The target was the DUF971 domain-containing protein from Myxococcia, and the binder was a 90-residue minibinder.

Target sequence: MSDKQATEVRLDRDNGRVLITWDDESRLQYYLDDLRNQCPCASCQGHSPGEVEPPQVKGALLMNIAEVGNYALKFTWSDGHDTGIYTWSYLAKIGQPVIA

Starting binder, the first parent sequence: SLNKHVRFRRRNGRRTYFDYEEPIRWFAREIRRAERRGERALRRQMRRLVRWFRSTDLSEDEMIELLAEAFRDNPRLFRRVVRFLRRELQ

Here is the predicted structure of the unmutated complex.
């Protein structure tokens, strides 16, 4: 497992994305709709029988970002959703490179 | 293991690490819509605002300042929202 650690989290409202810089100097971007739709909580991952995928969210507005201990972030969304705990490992997995 | 804290950076450094102006403008729009639909809808949105406020690092005074700006053109609704907020926070 990489021991890469996040050093900066920025909200880029103009482009609708979160940006995370890591200690290896890599930068990952997370468009808000993608971030919301990749919420790792049980509800969003469709733990009901048949694995029905939850409806896709469009136009997600980020209402708050909070740290959870030293291991994760919690995002609060305009649809009231705030149950997803995004570990740093998970964020490193789902982020997209920034062409910088 | 991760012992480092990650900071949020903002263009408007005097607010908070997170920019709450856009969320407040969103709530203001939702509350104005809800008022047009009726008292039950309005109360529901005001409860959502209070719950959201409790999740933030804003003080009550900072929150009221943001609401005053967002409801500048509707002082009657502003006073209703602030009265509701204060009652719920007792």
């Amino acid at each position: 497992m990489s021991d890469k650690q996040a050093t900066e989290v920025r909200l880029d409202r103009d482009n609708g994305r979160v940006l995370i810089t890591w200690d290896d100097e890599s930068r990952l971007q997370y468009y808000l709709d993608d971030l919301r739709n990749q919420c790792p909580c049980a509800s969003c991952q469709g733990h009901s029988p048949g694995e029905v995928e939850p409806p896709q969210v469009k136009g997600a507005l980020l209402m708050n970002i909070a740290e959870v201990g030293n291991y994760a972030l919690k995002f609060t969304w305009s649809d009231g959703h705030d149950t997803g705990i995004y570990t740093w490992s998970y964020l490193a997995k789902i982020g997209q490179p920034v062409i910088a | 293991s991760l012992n480092k804290h990650v900071r949020f950076r903002r263009r408007n450094g005097r607010r908070t690490y997170f920019d709450y102006e856009e969320p407040i403008r969103w709530f203001a729009r939702e509350i104005r819509r809800a008022e047009r639909r009726g008292e039950r809808a309005l109360r529901r949105q005001m409860r959502r605002l209070v719950r959201w406020f409790r999740s933030t690092d804003l003080s009550e005074d900072e929150m009221i300042e943001l609401l005053a700006e967002a409801f500048r053109d509707n002082p009657r609704l502003f006073r209703r929202v602030v009265r509701f907020l204060r009652r719920e926070l007792q």

All structures and binding outcomes here were computed from models; none has been tested in the laboratory.

Step 1 introduced p.Lys4Glu + p.Arg15Ser. Should both be made, recognition of the target was predicted to improve, so they were carried into the parent sequence. Binder Lys4, in a loop, had only grazed target Gln5, and Glu4 found no steady partner. Arg15, on strand 2, had no steady contact; after a shift in pose, the backbone of Ser15 paired with that of target Thr7 and Val9. Binder Asn12 also gained a hydrogen bond to target Glu67, while Val6 and Phe8 lost their packing on Val9. The new strand pairing probably helped, but it does not show which change moved the pose.

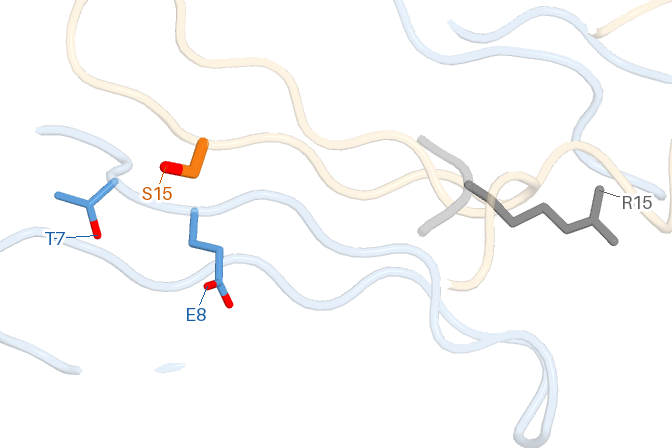
Step 1, p.Arg15Ser, with the old side chain gray, the new one orange and target Thr7 and Glu8 blue; the old binder is laid onto the new pose. The close-ups each come from a single predicted structure, whose polar contacts are dashed; a bond that most other predictions lack is treated as absent in the text.

Step 2 combined p.Arg9Leu + p.Arg14Leu + p.Ser15Arg + p.Phe18Ala. Against the target, this variant was predicted to perform much worse than the parent sequence, which was kept. In the parent, Arg9 hydrogen-bonded to the backbone of target Ile65, Arg14 formed a salt bridge with Glu67, and Phe18 on strand 2 filled a patch made by Leu11, Leu62, Met63, Asn64 and Ile65. The variant had no reliable modelled pose, so its own contacts could not be read. Shrinking Phe18 to alanine may have emptied that patch, though four changes came together.

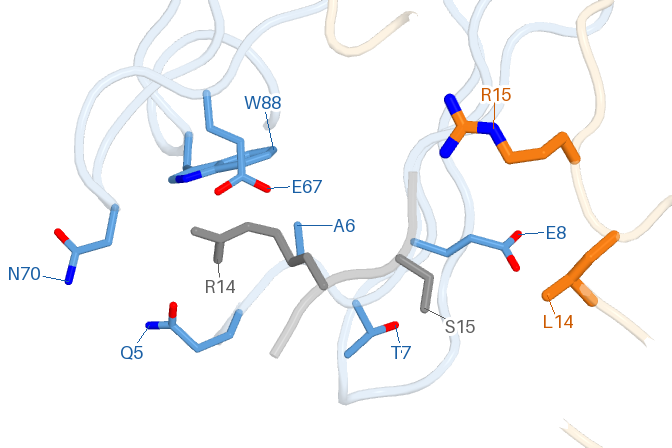
Step 2, p.Arg14Leu and p.Ser15Arg laid onto the parent's pose, near target Ala6, Thr7, Glu67 and Trp88.

Step 3 tried p.Tyr20Ser + p.Arg48Ser. The pair was predicted to be strongly detrimental to binding the target, relative to the parent sequence, and was dropped. Tyr20, in the loop after strand 2, had hydrogen-bonded to target Asn64; Arg48, on helix 2, had hydrogen-bonded to the backbone of Ser78. Serine is much shorter than either residue, so both contacts were probably lost, but the model could not place the variant dependably.

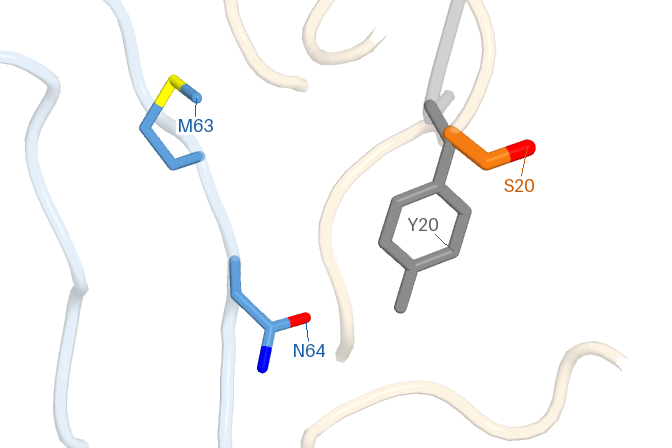
Step 3, p.Tyr20Ser laid onto the parent's pose, beside target Met63 and Asn64.

Step 4 paired p.Arg11Lys + p.Arg48Lys. The variant was predicted to engage the target about as strongly as the parent sequence did, and the parent stayed unchanged. Arg11, in a loop, had packed against target Glu67, whereas Lys11 made only glancing contact. Lys48 lost the hydrogen bond to the backbone of Ser78. These two arginine contacts therefore seemed to contribute little, at least while the positive charges remained.

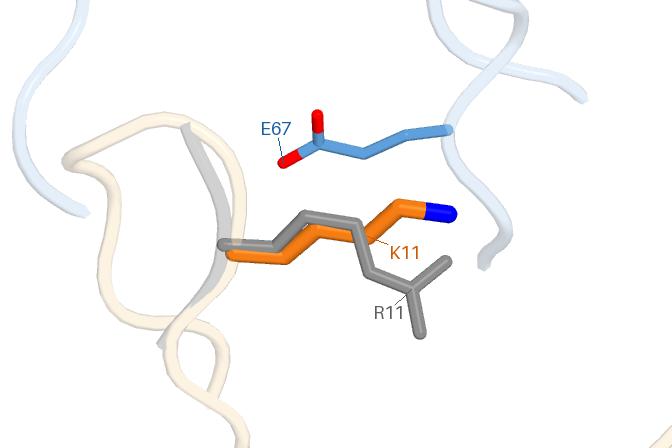
Step 4, p.Arg11Lys beside target Glu67.

Step 5 joined p.Arg11Phe + p.Thr16Ser + p.Phe18Tyr + p.Phe27Asn. Should all four be made, recognition of the target was predicted to deteriorate sharply, and the parent sequence was retained. Thr16, on strand 2, had packed on target Val9, Phe18 on the Leu11–Ile65 patch, and Phe27, on helix 1, on Met63. No trustworthy pose emerged. Polar asparagine is a poor substitute for phenylalanine against Met63, which may be part of the reason, but the set cannot be separated.

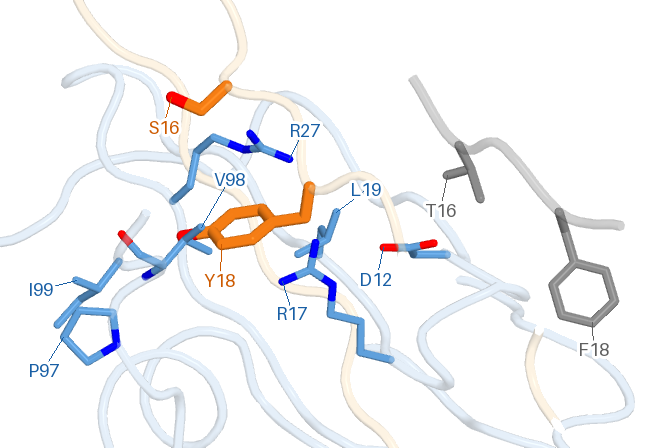
Step 5, p.Phe18Tyr and p.Thr16Ser laid onto the parent's pose, with target Asp12, Arg17, Leu19 and Val98 among the residues drawn.

Step 6 made p.Phe18Ile + p.Tyr20Gln. Against the target, the variant was predicted to perform much worse than the parent sequence, so neither change was kept. Ile18 was still hydrophobic but smaller than phenylalanine; Gln20 could still form hydrogen bonds but had no aromatic ring. The parent's broad packing at 18 and its Tyr20 bond to target Asn64 could not be traced in the variant, whose pose was unreliable. Lost bulk at these neighboring sites is a plausible cause.

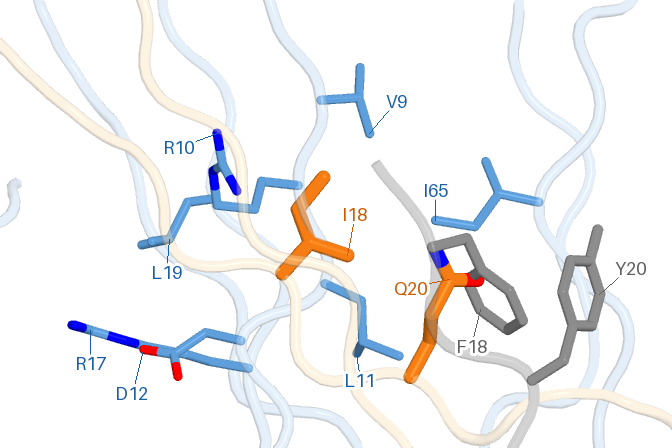
Step 6, p.Phe18Ile and p.Tyr20Gln laid onto the parent's pose, near target Val9, Leu11 and Ile65.

Step 7 brought together p.Arg9Ala + p.Arg14Leu + p.Glu22Gln + p.Arg48Thr. The set was likely neutral for binding the target, relative to the parent sequence, which remained in place. Ala9 and Thr48 lost the hydrogen bonds their arginines had made to the backbones of Ile65 and Ser78. Gln22, on helix 1, still packed on target Arg13 and Leu61. Leu14 gave up the salt bridge with Glu67 but spread over Ala6, Thr7, Glu8, Val9, Glu67 and Trp88. That wider hydrophobic packing may have offset the polar losses.

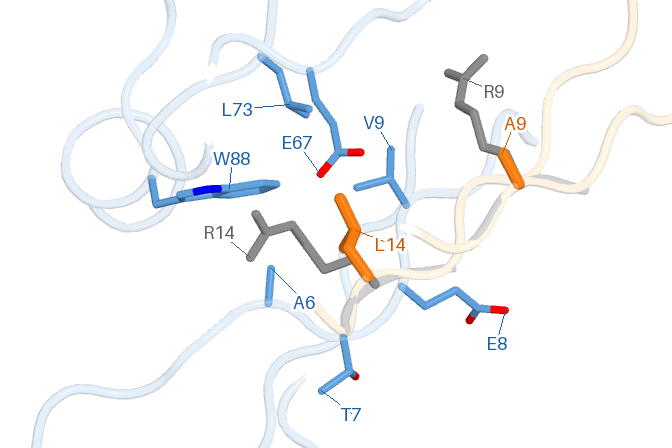
Step 7, p.Arg14Leu and p.Arg9Ala, with target Ala6, Val9, Glu67 and Trp88 among the residues drawn.

Step 8 tested p.Ser15Ala + p.Tyr17Gln + p.Glu21Arg + p.Phe27Arg. The variant was predicted to engage the target far less strongly than the parent sequence did, and it was set aside. Tyr17, on strand 2, had packed on target Glu8 and Arg10 while its backbone paired with Val9 and Leu11; Phe27 had packed on Met63. Glu21 had no steady contact to lose. The pose was not dependable. A charged arginine in place of Phe27 probably suited Met63 poorly, although other changes may have contributed.

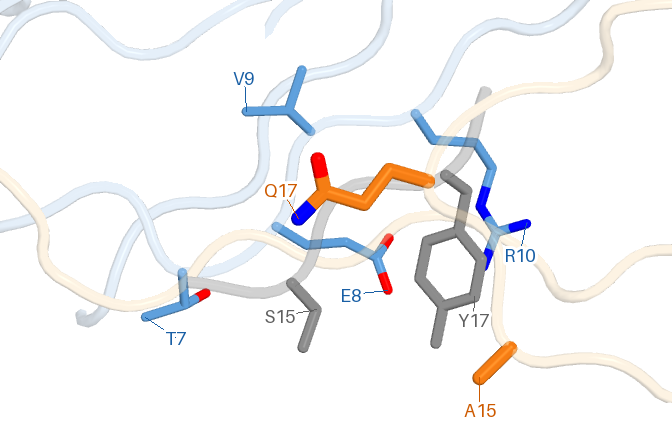
Step 8, p.Tyr17Gln and p.Ser15Ala laid onto the parent's pose, near target Thr7, Glu8, Val9 and Arg10.

Step 9 assembled p.Arg9Asp + p.Arg11Phe + p.Arg14Gln + p.Trp52Arg. Should these be made, recognition of the target was predicted to deteriorate sharply, and the parent sequence stood. Trp52, on helix 2, had packed on target Met63 and hydrogen-bonded to its backbone. Arg14 had held Glu67 through a salt bridge. With no credible pose, the new contacts were unknown; replacing the large aromatic Trp52 with a charged side chain may have weakened the grip on Met63.

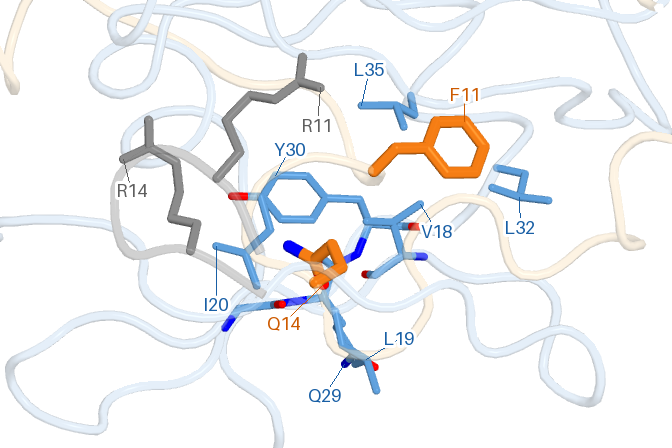
Step 9, p.Arg14Gln and p.Arg11Phe laid onto the parent's pose, with target Leu19, Tyr30 and Leu32 among the residues drawn.

Step 10 made p.Arg9Leu + p.Glu21Thr. Against the target, the variant was predicted to perform on par with the parent sequence, which was left as it was. Leu9, on strand 1, lost the hydrogen bond to the backbone of Ile65 and found no steady contact. Thr21, on helix 1, only brushed target Arg13. The Arg9 bond therefore appeared dispensable.

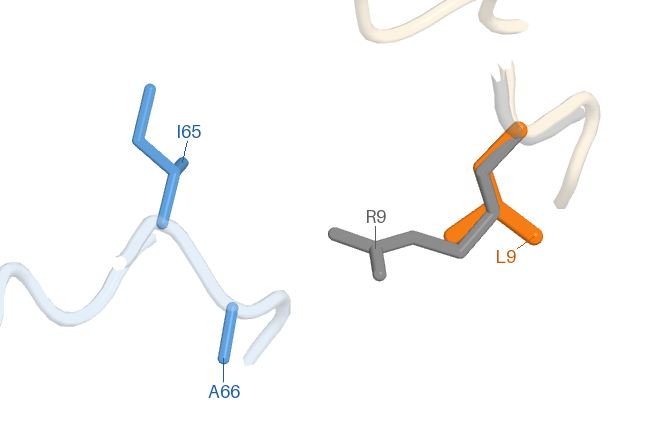
Step 10, p.Arg9Leu near target Ile65 and Ala66.

Step 11 coupled p.Glu22Lys + p.Arg48Phe. The pair was predicted to be strongly detrimental to binding the target, relative to the parent sequence, and was not kept. Lys22 still packed on target Arg13 and Leu61, and Phe48 packed on Ser78 and Gly80. The pose moved, however: Asn12 lost its bond to Glu67, and Arg14 its packing on Ala6 and Thr7, though Arg51 gained a salt bridge with Asp82. Placing Lys22 beside Arg13 set like charges together, a likely but unisolated cause.

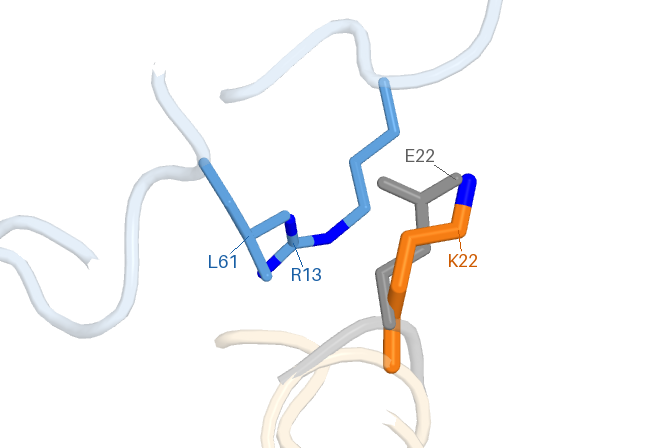
Step 11, p.Glu22Lys beside target Arg13 and Leu61.

Step 12 combined p.Tyr20Ser + p.Phe27Met. The variant was predicted to engage the target far less strongly than the parent sequence did, and the parent was retained. Met27 kept a hydrophobic side chain for target Met63, whereas Ser20 lacked the reach and ring of the tyrosine that had bonded to Asn64. The loss at 20 is the likelier problem, but the pose was too uncertain to confirm it.

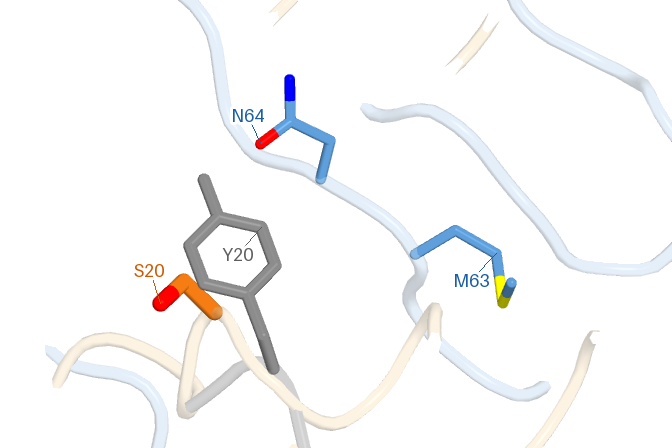
Step 12, p.Tyr20Ser laid onto the parent's pose, beside target Met63 and Asn64.

Step 13 introduced p.Arg9Asn + p.Ser55Glu. Should both be made, recognition of the target was predicted to improve, and they joined the parent sequence. Asn9 exchanged the bond to the Ile65 backbone for packing and a hydrogen bond with Glu67. Glu55, on helix 2, kept its backbone hydrogen bond to Asn64 and added one to Thr76, despite sitting near like-charged Asp82. Elsewhere, Glu4 formed a salt bridge with target Arg10, and Arg7 bonded to the Ile65 backbone. The added polar contacts probably helped; their separate shares are unknown.

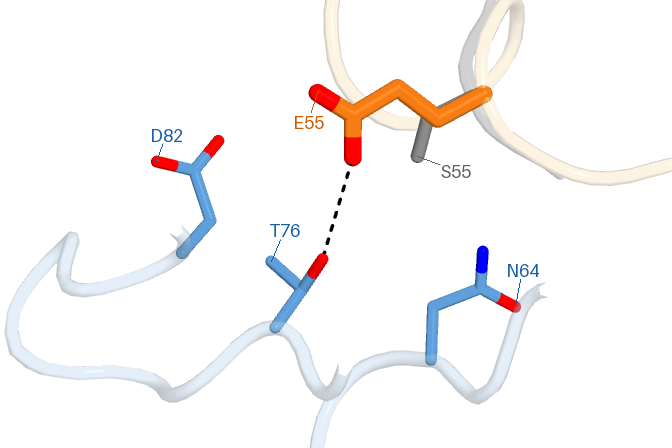
Step 13, p.Ser55Glu with target Asn64, Thr76 and Asp82.

Step 14 tried p.Glu4Lys + p.Pro23Val. Against the target, the variant was predicted to perform much worse than the parent sequence, so both changes were discarded. Glu4 had formed the salt bridge with Arg10, and Pro23, at the start of helix 1, had packed on Met63. The pose was not reliable. Lys4 would have put positive charge near Arg10, a probable handicap, but the change at 23 may matter as much.

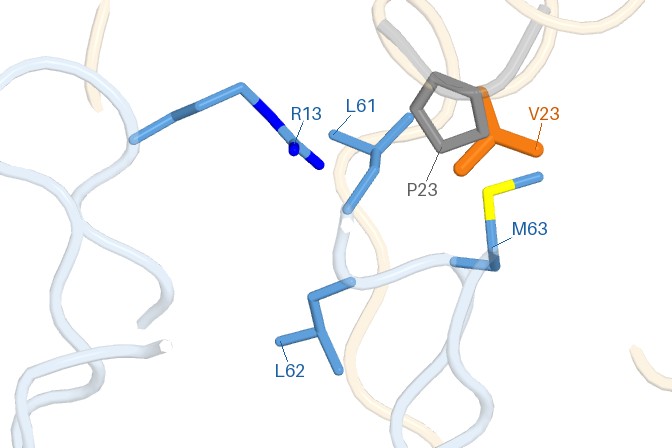
Step 14, p.Pro23Val laid onto the parent's pose, near target Arg13, Leu61, Leu62 and Met63.

Step 15 united p.Arg14Leu + p.Ser15Arg + p.Phe18Met + p.Phe27Trp. The set was likely beneficial for binding the target, relative to the parent sequence, and all four changes were carried forward. Leu14 lost Arg14's polar bonds to Ala6 and Glu67 but packed more widely, from Ala6 to Val9 and onto Glu67 and Trp88. Arg15 kept the backbone pairing with Thr7 and Val9. Met18 packed only on Ile65, a narrower contact than Phe18 had made, while Trp27 stayed on Met63. Arg7 gained a salt bridge with Glu67. Broader hydrophobic cover from Leu14 may explain part of the gain.

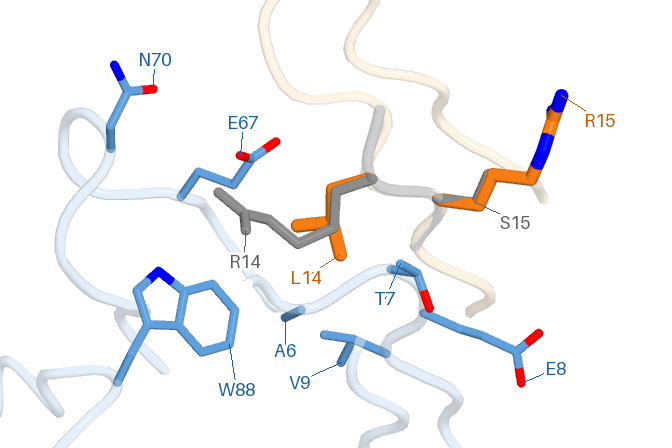
Step 15, p.Arg14Leu and p.Ser15Arg, with target Ala6, Val9, Glu67 and Trp88 among the residues drawn.

Step 16 paired p.Glu4Trp + p.Pro23Tyr. The variant was predicted to engage the target far less strongly than the parent sequence did, and the parent was kept. Trp4 could not replace the negative charge that Glu4 had offered Arg10, and Tyr23 took the place of the proline on Met63. Losing that charge may have hurt, but no firm pose was available to separate the two effects.

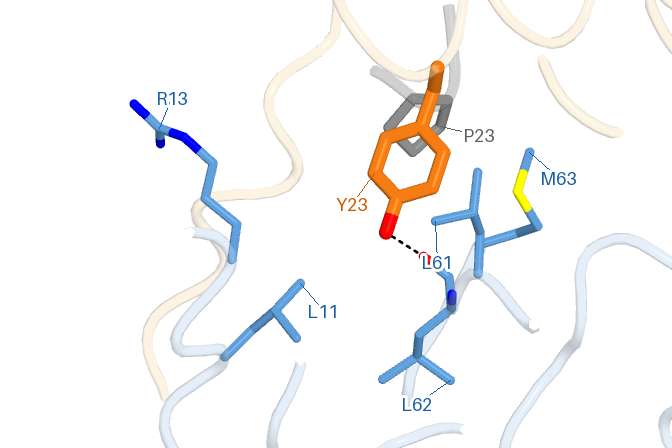
Step 16, p.Pro23Tyr near target Leu11, Arg13, Leu61, Leu62 and Met63.

Step 17 gathered p.Arg7Tyr + p.Asn12Arg + p.Gly13Ser + p.Tyr17Met. Should these be made, recognition of the target was predicted to deteriorate sharply, and none was adopted. Arg7 had bonded to the Ile65 backbone and formed a salt bridge with Glu67, Asn12 had also bonded to Glu67, and Tyr17 had packed on Glu8 and Arg10. Gly13 had barely met Thr7. Tyr7 lacks the positive charge that suited Glu67, one possible reason among four changes with no settled pose.

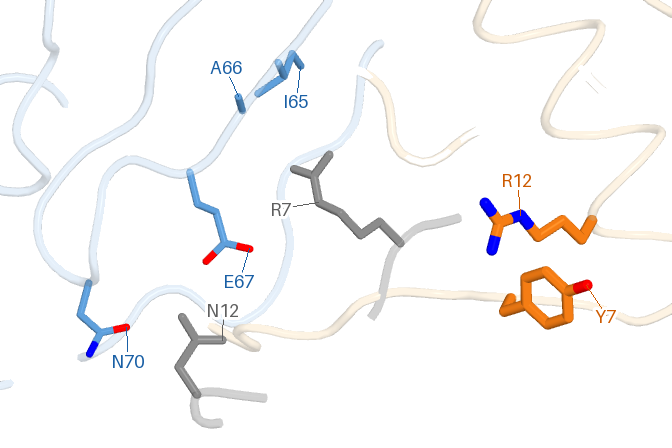
Step 17, p.Arg7Tyr and p.Asn12Arg laid onto the parent's pose, near target Ile65, Ala66, Glu67 and Asn70.

The parent sequence from step 15 was thus the best overall, predicted to bind far better than the starting binder. It differed from the start by p.Lys4Glu, p.Arg9Asn, p.Arg14Leu, p.Phe18Met, p.Phe27Trp and p.Ser55Glu; position 15 had returned to arginine.

Final binder: SLNEHVRFNRRNGLRTYMDYEEPIRWWAREIRRAERRGERALRRQMRRLVRWFRETDLSEDEMIELLAEAFRDNPRLFRRVVRFLRRELQ

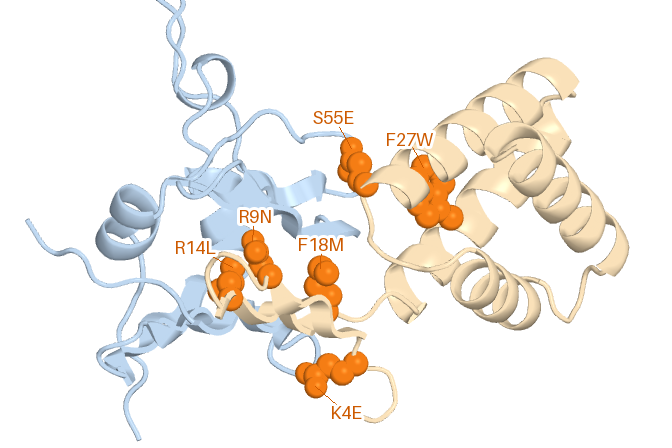
The whole final complex, with the target pale blue, the binder pale orange and the side chains that differ from the start shown as orange spheres.

For this target, the predictions favored a binder whose strand 2 pairs with target Thr7, Val9 and Leu11 through the backbones of residues 15 and 17. Position 14 suited leucine, which was neutral in one set and part of a gain in another. Around target Met63, they favored Trp52, Pro23 and a large hydrophobic residue at 27; asparagine or arginine at 27 appeared only in failed sets. Position 18 accepted methionine alongside Trp27, while alanine, isoleucine and tyrosine there all fell in losing combinations.

Charge should complement the target: Glu4 toward Arg10, Arg7 toward Glu67, and glutamate or neutral glutamine at 22, near Arg13, rather than lysine. Tyr20, facing Asn64, was best left alone, since every set that replaced it did much worse. Asn9 and Glu55 arrived together in a gain, so their individual worth remains open. Arg11 and Arg48 tolerated lysine, and 48 also threonine, making them freer sites, though phenylalanine at either occurred only in failures. Most of these lessons come from combined changes and would need single-change tests to settle.